The binder, a nanobody, covered a patch of β-strands and the neighbouring loops and helices on peptide methionine sulfoxide reductase from Alphaproteobacteria. All structures and effects on binding described here were computed, and none of the binders was made or tested.

Target sequence: MSVKSPTAFEEALAQLNDGHQEGDFNGRRWGATVHRSKDGRRVWLLAEQLGGREIVSFNLYRTNDSGSVLMPCEMSSEKVVEFVLHFRPDA

Starting binder: QLQLQESGPGLVKPSETLSLTCTVSGGSISSGGYYWGWIRQPPGKGLEWIGHIDHSGSTDYNPSLENRVTISVDTSKNQFSLKLSSVTAADTAVYYCARGDDTIPVFGDLEYRGQGTLVTVSS

Computed backbone of the complex, before any changes:
């Protein structure tokens, strides 16, 4: 699978705060940690289902041409995209 | 069926240049529409994007590596290559070549990548 709607994905990712946060995804509680590099050229996310075994993990790199590269960590891009679009962090 | 095969030396001395070639079969680099990339996985660590190139030779590189990386393409041989200069033990990894085909290219998905080749940096 590929990231066909980069505006939606990048907008959703931008709404997640740096550091650790908890929230809901697919009716389950999840914790998510987001780390952004100082130069803004790399975002790393690790999310874990609380009380379960599922994880979501990826890097996103900014390229010189204002584009991005998505690097899921040994999982499908669909899993990563679904998480970022639909994870609802606590208020 | 698209196949990607890495080739090159498995052992490289510190301070020298790591050089790998990816041979593409079952598809054509020259037809365009795709990005051709290199990724690596150091022992016990996650996948890292190194860079990519399109059919015209336009490149993008991981900012952490860009001062040491050159990716090139030879469309007549249906190959693309990686050179990583000034290597250290930290560059020891399994190196994979891969294809990306979207507005945000994805190289970490298992689909459309080679089997990988271990490159060890050791004196």
């Amino acid at each position: 699978m590929s990231v066909k709607s980069p505006t939606a994905f990048e907008e959703a990712l931008a709404q997640l705060n740096d550091g650790h946060q908890e929230g809901d995804f697919n009716g389950r509680r999840w914790g998510a940690t987001v780390h952004r590099s100082k130069d803004g050229r790399r975002v790393w996310l690790l999310a874990e289902q609380l009380g379960g075994r599922e994880i979501v993990s990826f890097n996103l790199y900014r390229t010189n041409d204002s584009g991005s590269v998505l690097m899921p960590c040994e999982m499908s891009s669909e899993k990563v995209v679904e998480f970022v679009l639909h994870f609802r962090p606590d208020a | 069926q698209l196949q990607l095969q890495e080739s090159g030396p498995g052992l490289v001395k510190p301070s020298e240049t790591l050089s790998l070639t990816c041979t593409v079969s079952g598809g054509s680099i020259s037809s365009g529409g795709y990005y051709w990339g290199w990724i690596r996985q150091p022992p016990g660590k996650g996948l890292e994007w190194i860079g990519h190139i399109d059919h015209s030779g336009s490149t993008d590189y991981n900012p952490s590596l860009e001062n040491r990386v050159t990716i090139s393409v030879d469309t007549s041989k249906n190959q693309f290559s990686l050179k990583l200069s000034s290597v250290t033990a930290a560059d020891t990894a399994v190196y994979y070549c891969a294809r990306g085909d979207d507005t945000i290219p994805v190289f970490g998905d298992l689909e459309y990548r080679g089997q990988g080749t271990l490159v060890t940096v050791s004196s």

Residues are numbered sequentially along each chain, not by an antibody scheme. At the start, the binder's CDR3 lay along the target strand from Ser68 to Pro72. In its framework, Trp49 rested on target Tyr61, Thr63, Val69 and Met71, and Glu66 formed a salt bridge with target Arg41. Each trial was built on and compared with the best design so far, called the reference.

Trial 1 made L110R in CDR3, where the leucine had no lasting contact with the target. The mutation was predicted to impair binding. Arg110 formed a salt bridge with target Glu78, but the binder shifted. Although it gained hydrogen bonds to target Leu70 and Ser77, its Asp60 lost one to the backbone of target Asn64, and its Ile104 left target Val3 and Pro6. These losses probably outweighed the gains.

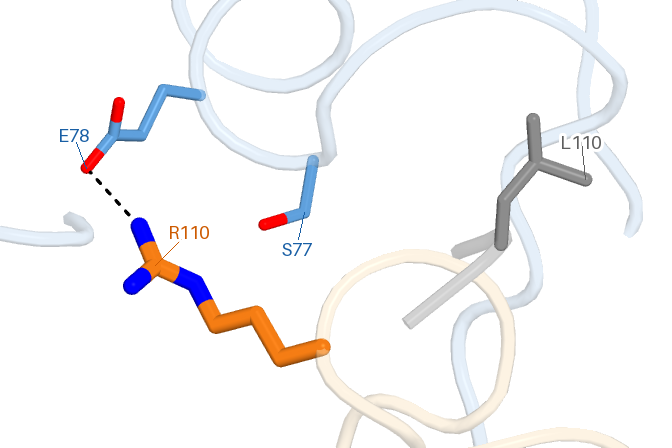
L110R near target Ser77 and Glu78, with the old binder laid onto the new pose, the old side chain gray, the new one orange and target residues blue. In every panel, a dashed line is a polar contact in that particular model; some don't hold up in repeat predictions, and the text doesn't count them.

In trial 2, F107S removed a CDR3 ring that lay against target Val69. The modelled interaction got much weaker, and the binder could not be placed reliably. A small, polar serine presumably could not cover the hydrophobic valine as phenylalanine had.

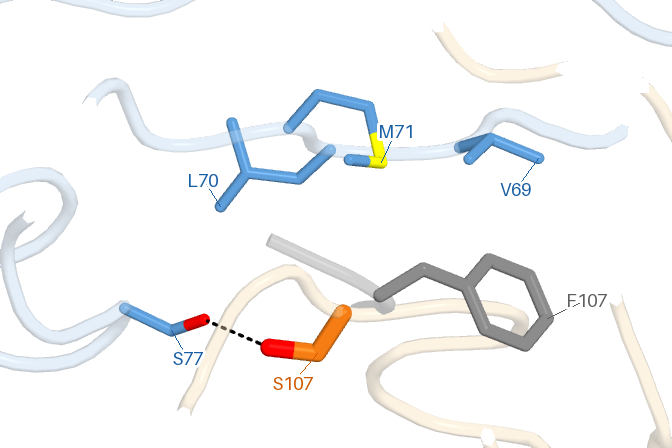
F107S with target Val69, Leu70, Met71 and Ser77.

Trial 3 paired D60E and Y61D in CDR2. Asp60 had touched target Thr63 and hydrogen-bonded to the Asn64 backbone, close to Asp65, while binder Tyr61 had grazed target Arg41. The pair was predicted to diminish binding and left the pose uncertain. A longer side chain may have fitted poorly at 60, or extra negative charge may have been unwelcome near target Asp65.

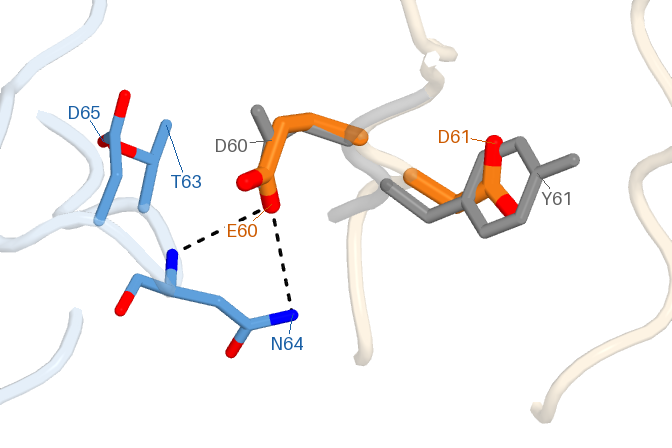
D60E and Y61D beside target Thr63, Asn64 and Asp65.

Trial 4 introduced T103L at a CDR3 threonine that only brushed target Val3 and Ser68. It was predicted to be harmless but no improvement, so the starting design remained the reference. Leu103 found no stable partner, which suggested that its added hydrophobic surface went unused.

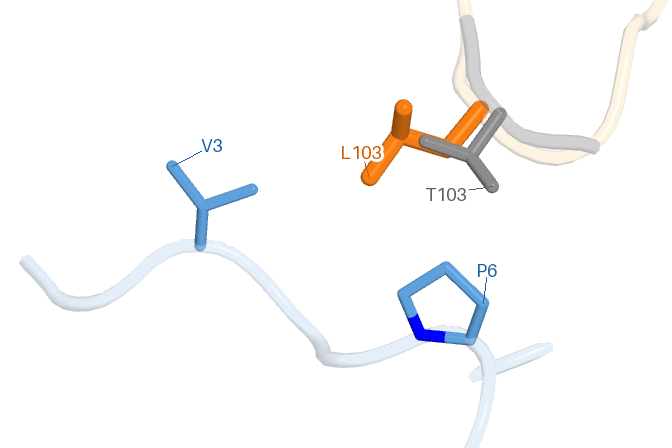
T103L with target Val3 and Pro6.

Trial 5 combined S58V, at a CDR2 position without regular target contact, and V106W, at a CDR3 valine nestled among target Leu70, Pro72 and Ser77. Together they were predicted to be very harmful, and no dependable pose emerged. Tryptophan was probably too large for the valine's niche, though its effect was not separated from that of S58V.

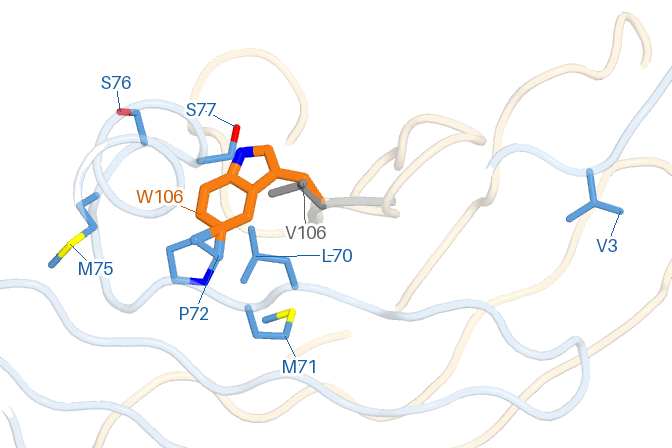
V106W among target residues including Leu70, Pro72 and Ser77.

Trial 6 brought D60N together with D101G, G108S and L110R in CDR3. Asp60 had sat against the target's Thr63 to Asp65 stretch, Asp101 and Gly108 had skimmed target Ser2 and Met71 respectively, and Leu110 had no steady partner. The set was predicted to improve binding and became the reference. Gly101 made a backbone-to-backbone hydrogen bond with target Met1, and Asn60 kept the aspartate's contacts without its charge. Ser108 lightly touched target Pro72, and Arg110 held no contact. Glycine's flexibility may have let CDR3 meet the target's N-terminus, but no single mutation could be credited.

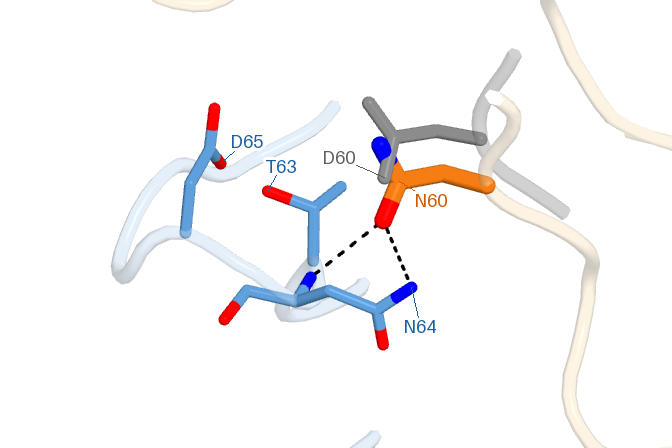
D60N beside target Thr63, Asn64 and Asp65.

Trial 7 made H55Y in CDR2 and G101S, T103L and D109K in CDR3. In the new reference, Gly101 and Asp109 had engaged target Met1, Thr103 had rested on target Pro6, and His55 had no lasting contact. The modelled interaction became far weaker. None of the new residues held on to the target, and binder Ile104 and Val106 lost their backbone hydrogen bonds to target Val3 and Met1. Release of the target's N-terminus was the likely cause.

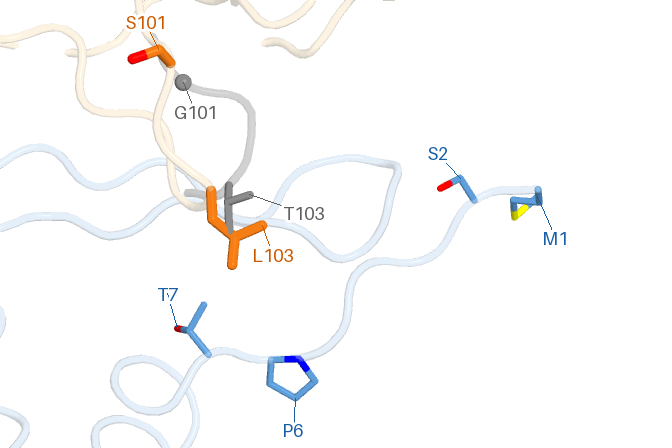
T103L and G101S with target Met1, Ser2, Pro6 and Thr7.

Trial 8 joined N60D, T103Y, I104F and P105I. Asn60 had contacted target Thr63 and Asn64, and Thr103 target Pro6. Ile104 had been wedged among target Val3, Pro6, Glu10, Ser68 and Val69, and Pro105 had shared a backbone hydrogen bond with target Leu70. The combination was predicted to impair binding severely. Phe104 reached target Phe9, Ile105 added a backbone bond to target Ser68, and Asp60 bonded to target Ser66, while Tyr103 hardly met the target. However, the binder's backbone bonds to target Met1 and Val3 disappeared. The loop seemed to have settled along the strand at the expense of the N-terminus.

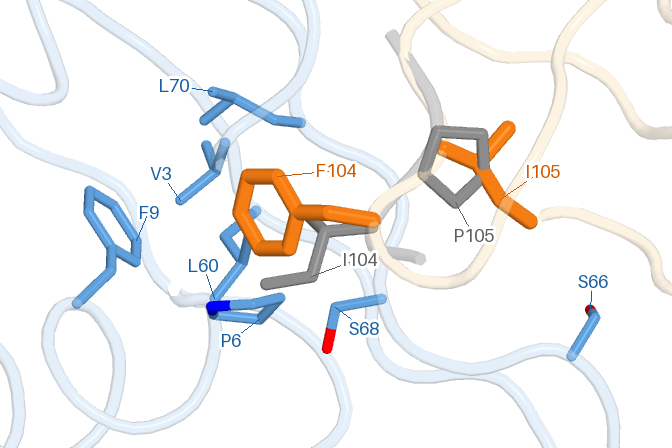
I104F and P105I with target residues including Val3, Phe9, Ser68 and Leu70.

In trial 9, I104R alone replaced that wedged isoleucine, whose backbone had also bonded to target Val3. This was predicted to be very harmful. Arg104 made a salt bridge with target Glu10 and a hydrogen bond to target Thr7, but the hydrophobic packing was gone, as were backbone bonds to target Met1, Val3 and Leu70. Pairing charges apparently could not substitute for filling this largely nonpolar pocket.

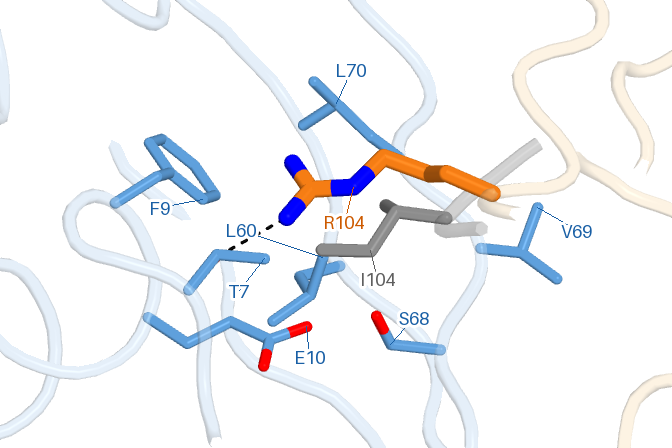
I104R with target residues including Thr7, Glu10 and Leu70.

Trial 10 made T103G, removing a side chain that had leaned on target Pro6. The mutation was predicted to boost binding and was carried forward. Gly103 itself only grazed target Ser68, but neighbouring Ile104 gained contact with target Leu70. Since leucine at 103 had earlier made no difference, the benefit plausibly came from glycine's backbone freedom, which could let Ile104 seat more fully.

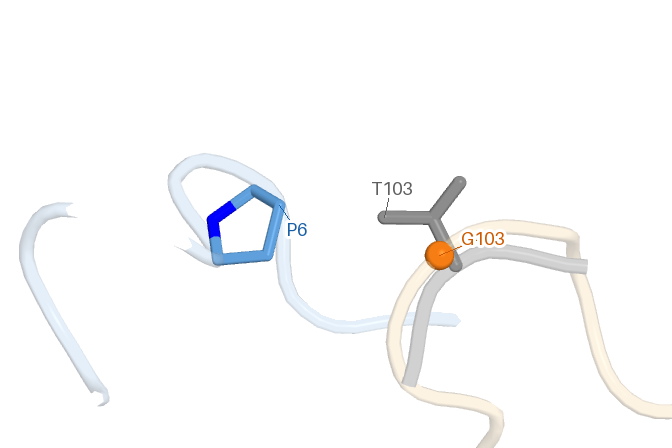
T103G beside target Pro6.

Trial 11 introduced G101F at the glycine whose backbone had bonded to target Met1. The modelled interaction got weaker. Phe101 lost that bond and made no lasting contact in return, perhaps because a side chain here hindered the close approach of the backbones.

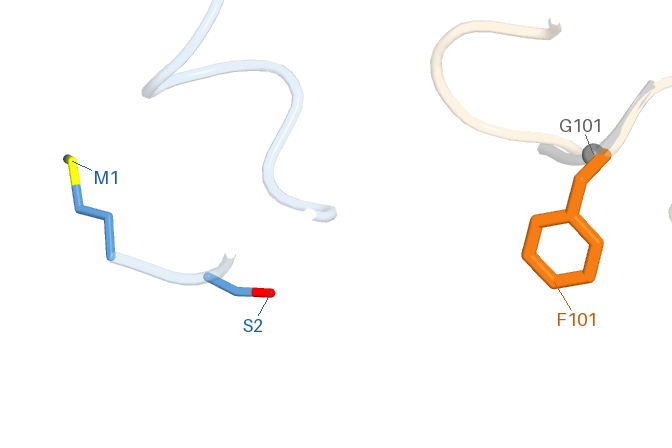
G101F with target Met1 and Ser2.

Trial 12 paired Y61Q and F107N. Binder Tyr61 had been at the fringe of target Arg41, and Phe107 had covered target Val69. The pair was predicted to diminish binding greatly, and the binder's placement became uncertain. The resemblance to F107S pointed to loss of the hydrophobic ring, although Y61Q may have contributed.

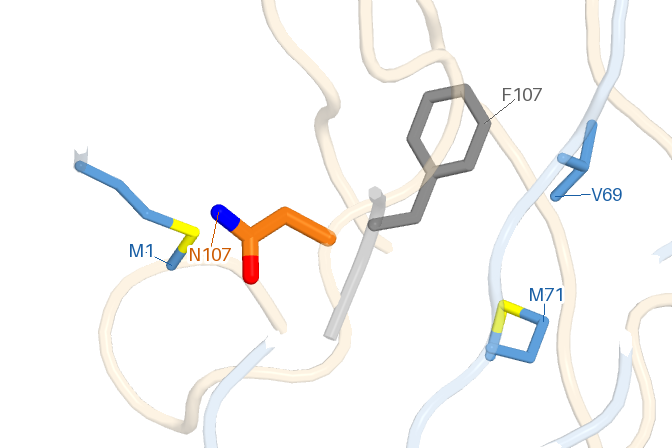
F107N with target Met1, Val69 and Met71.

Trial 13 made G101D, I104L, P105L and E111K, all in CDR3. Gly101 and Pro105 had bonded to the backbones of target Met1 and Leu70, Ile104 had filled its pocket, and Glu111 had no regular partner. These mutations were predicted to be highly harmful. Leu104 touched target Phe9, Ser68 and Leu70 but left Val3 and Pro6, and Leu105 added a backbone bond to target Ser68. Asp101 and Lys111 held no contacts, and the hydrogen bonds to target Met1, Ser2 and Val3 were lost. As in trial 8, extra pairing with the strand did not appear to repay losing the N-terminus.

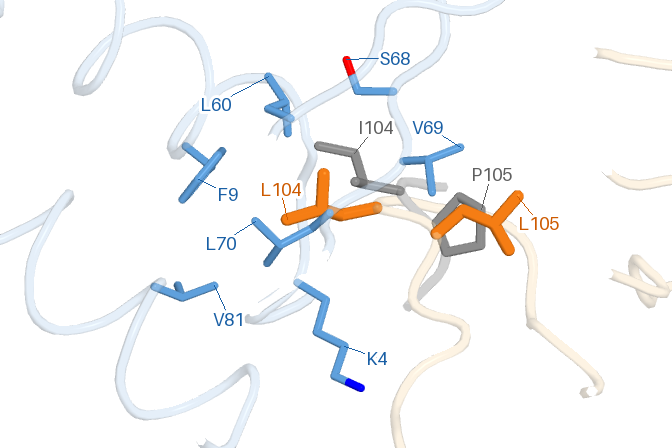
I104L and P105L with target residues including Phe9, Ser68, Val69 and Leu70.

Trial 14 combined N60D and D102E. Asn60 had touched target Thr63 and bonded to the Asn64 backbone, while Asp102 in CDR3 had a backbone hydrogen bond to target Ser2. The modelled interaction got stronger, and both mutations entered the reference. Glu102 kept the bond to Ser2, and the restored Asp60 added packing and further hydrogen bonding with target Asn64. That closer fit may have offset repulsion from target Asp65, but either mutation could have supplied the gain.

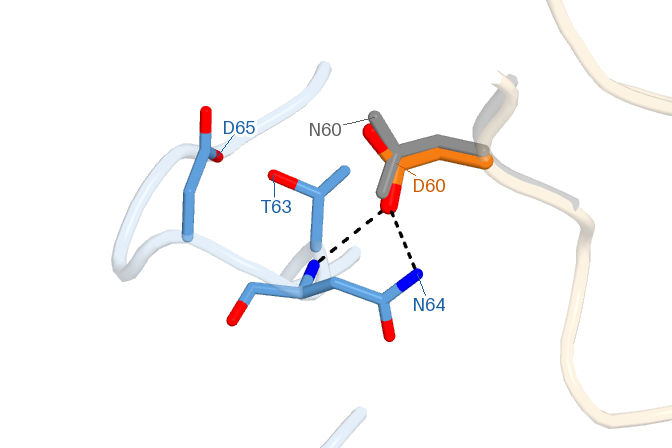
N60D beside target Thr63, Asn64 and Asp65.

Trial 15 made S56R, D60N, G101S and I104L. Ser56 in CDR2 had no stable contact, Asp60 had held target Thr63 and Asn64, Gly101 had bonded to target Met1, and Ile104 had occupied its pocket. A large loss followed: the set was predicted to impair binding sharply. Arg56 found no partner, and Asn60 gave up the extra contacts with target Asn64. Leu104 kept much of the packing and Ser101 touched target Ser2, yet the hydrogen bonds to target Met1, Ser2 and Val3 vanished. Even conservative changes seemed able to disturb this backbone pairing.

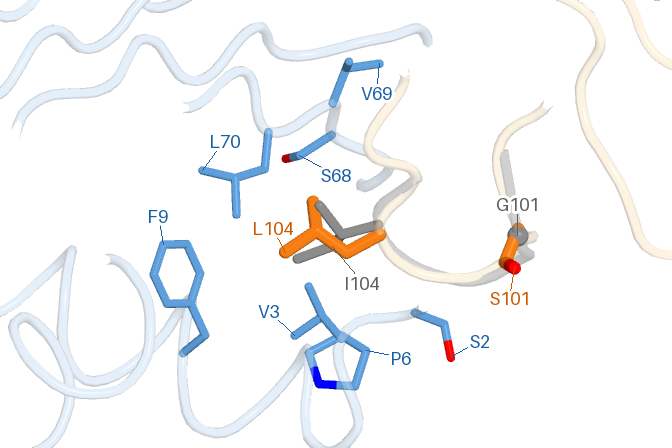
I104L and G101S with target residues including Ser2, Val3, Pro6 and Phe9.

Trial 16 brought G103K, I104E, F107Y and Y112W into CDR3. Gly103 and Tyr112 had just brushed target Ser68 and Met1 respectively, whereas Ile104 had filled its pocket and Phe107 had lain on target Val69. The modelled interaction got much weaker, with no trustworthy pose. Glutamate in a nonpolar pocket beside target Glu10 was a plausible cause, though not an isolated one.

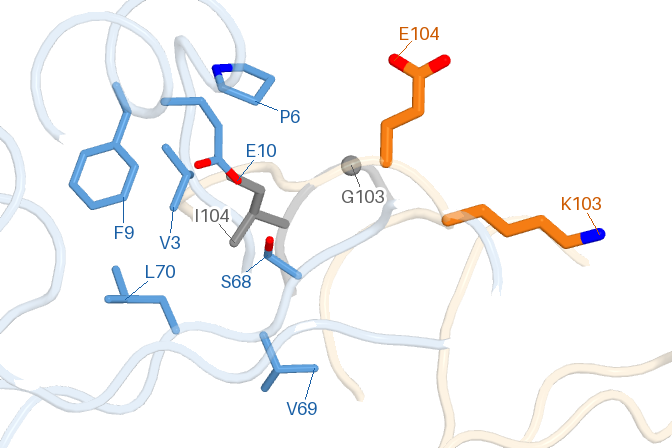
I104E and G103K, laid onto the earlier design's pose, with target residues including Val3, Pro6, Glu10 and Ser68.

Trial 17 combined G101L, E102T, G103S and Y112R. Gly101 and Glu102 had hydrogen-bonded to target Met1 and Ser2, and Gly103 and Tyr112 had skimmed target Ser68 and Met1. The mutations were predicted to diminish binding greatly, and the pose was too uncertain to show new contacts. Replacing both glycines may have denied the loop the shape it needed.

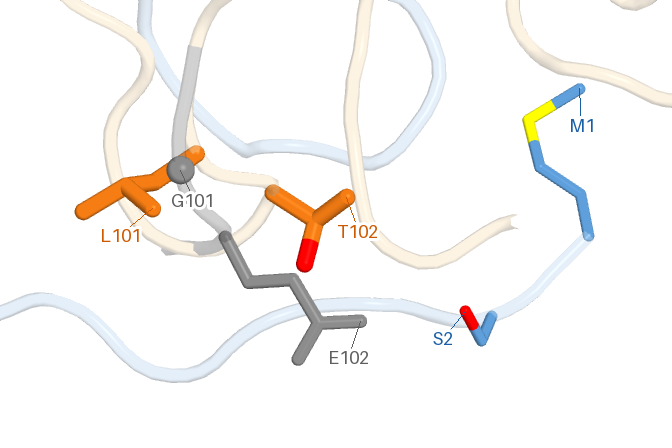
E102T and G101L with target Met1 and Ser2.

The best design overall came from trial 14. It carried D101G, D102E, T103G, G108S and L110R, with position 60 back at its original aspartate. It was predicted to bind far better than the starting design, and its interface was modelled with confidence.

Final binder: QLQLQESGPGLVKPSETLSLTCTVSGGSISSGGYYWGWIRQPPGKGLEWIGHIDHSGSTDYNPSLENRVTISVDTSKNQFSLKLSSVTAADTAVYYCARGGEGIPVFSDREYRGQGTLVTVSS

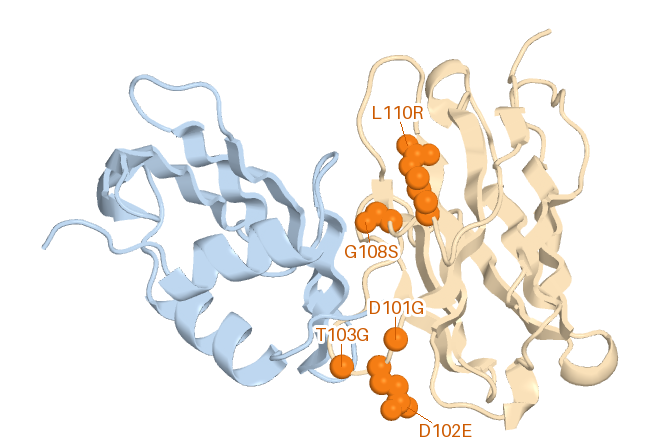
The whole final complex, with the target pale blue, the binder pale orange and the side chains that differ from the start as orange spheres.

The predictions favored a CDR3 that held the target's N-terminus and strand at once, through backbone hydrogen bonds from binder positions 101, 102, 104 and 106 to target Met1 through Val3, and from Pro105 to target Leu70. Glycine suited 101 and 103. Hydrophobic packing came from isoleucine at 104, a compact valine at 106 and phenylalanine at 107. Outside CDR3, aspartate or asparagine at 60 could bond to target Asn64, while framework Ile39, Trp49 and Glu66, never varied, supplied packing and a salt bridge.

The predictions disfavored a charge at 104, a small polar residue at 107 and replacement of Gly101. Bulk at 106, leucine or phenylalanine at 104 and replacement of Pro105 also fared poorly, though these were seen only alongside other mutations. They favored keeping the existing packing and backbone pairing over any new salt bridge or hydrogen bond that displaced them.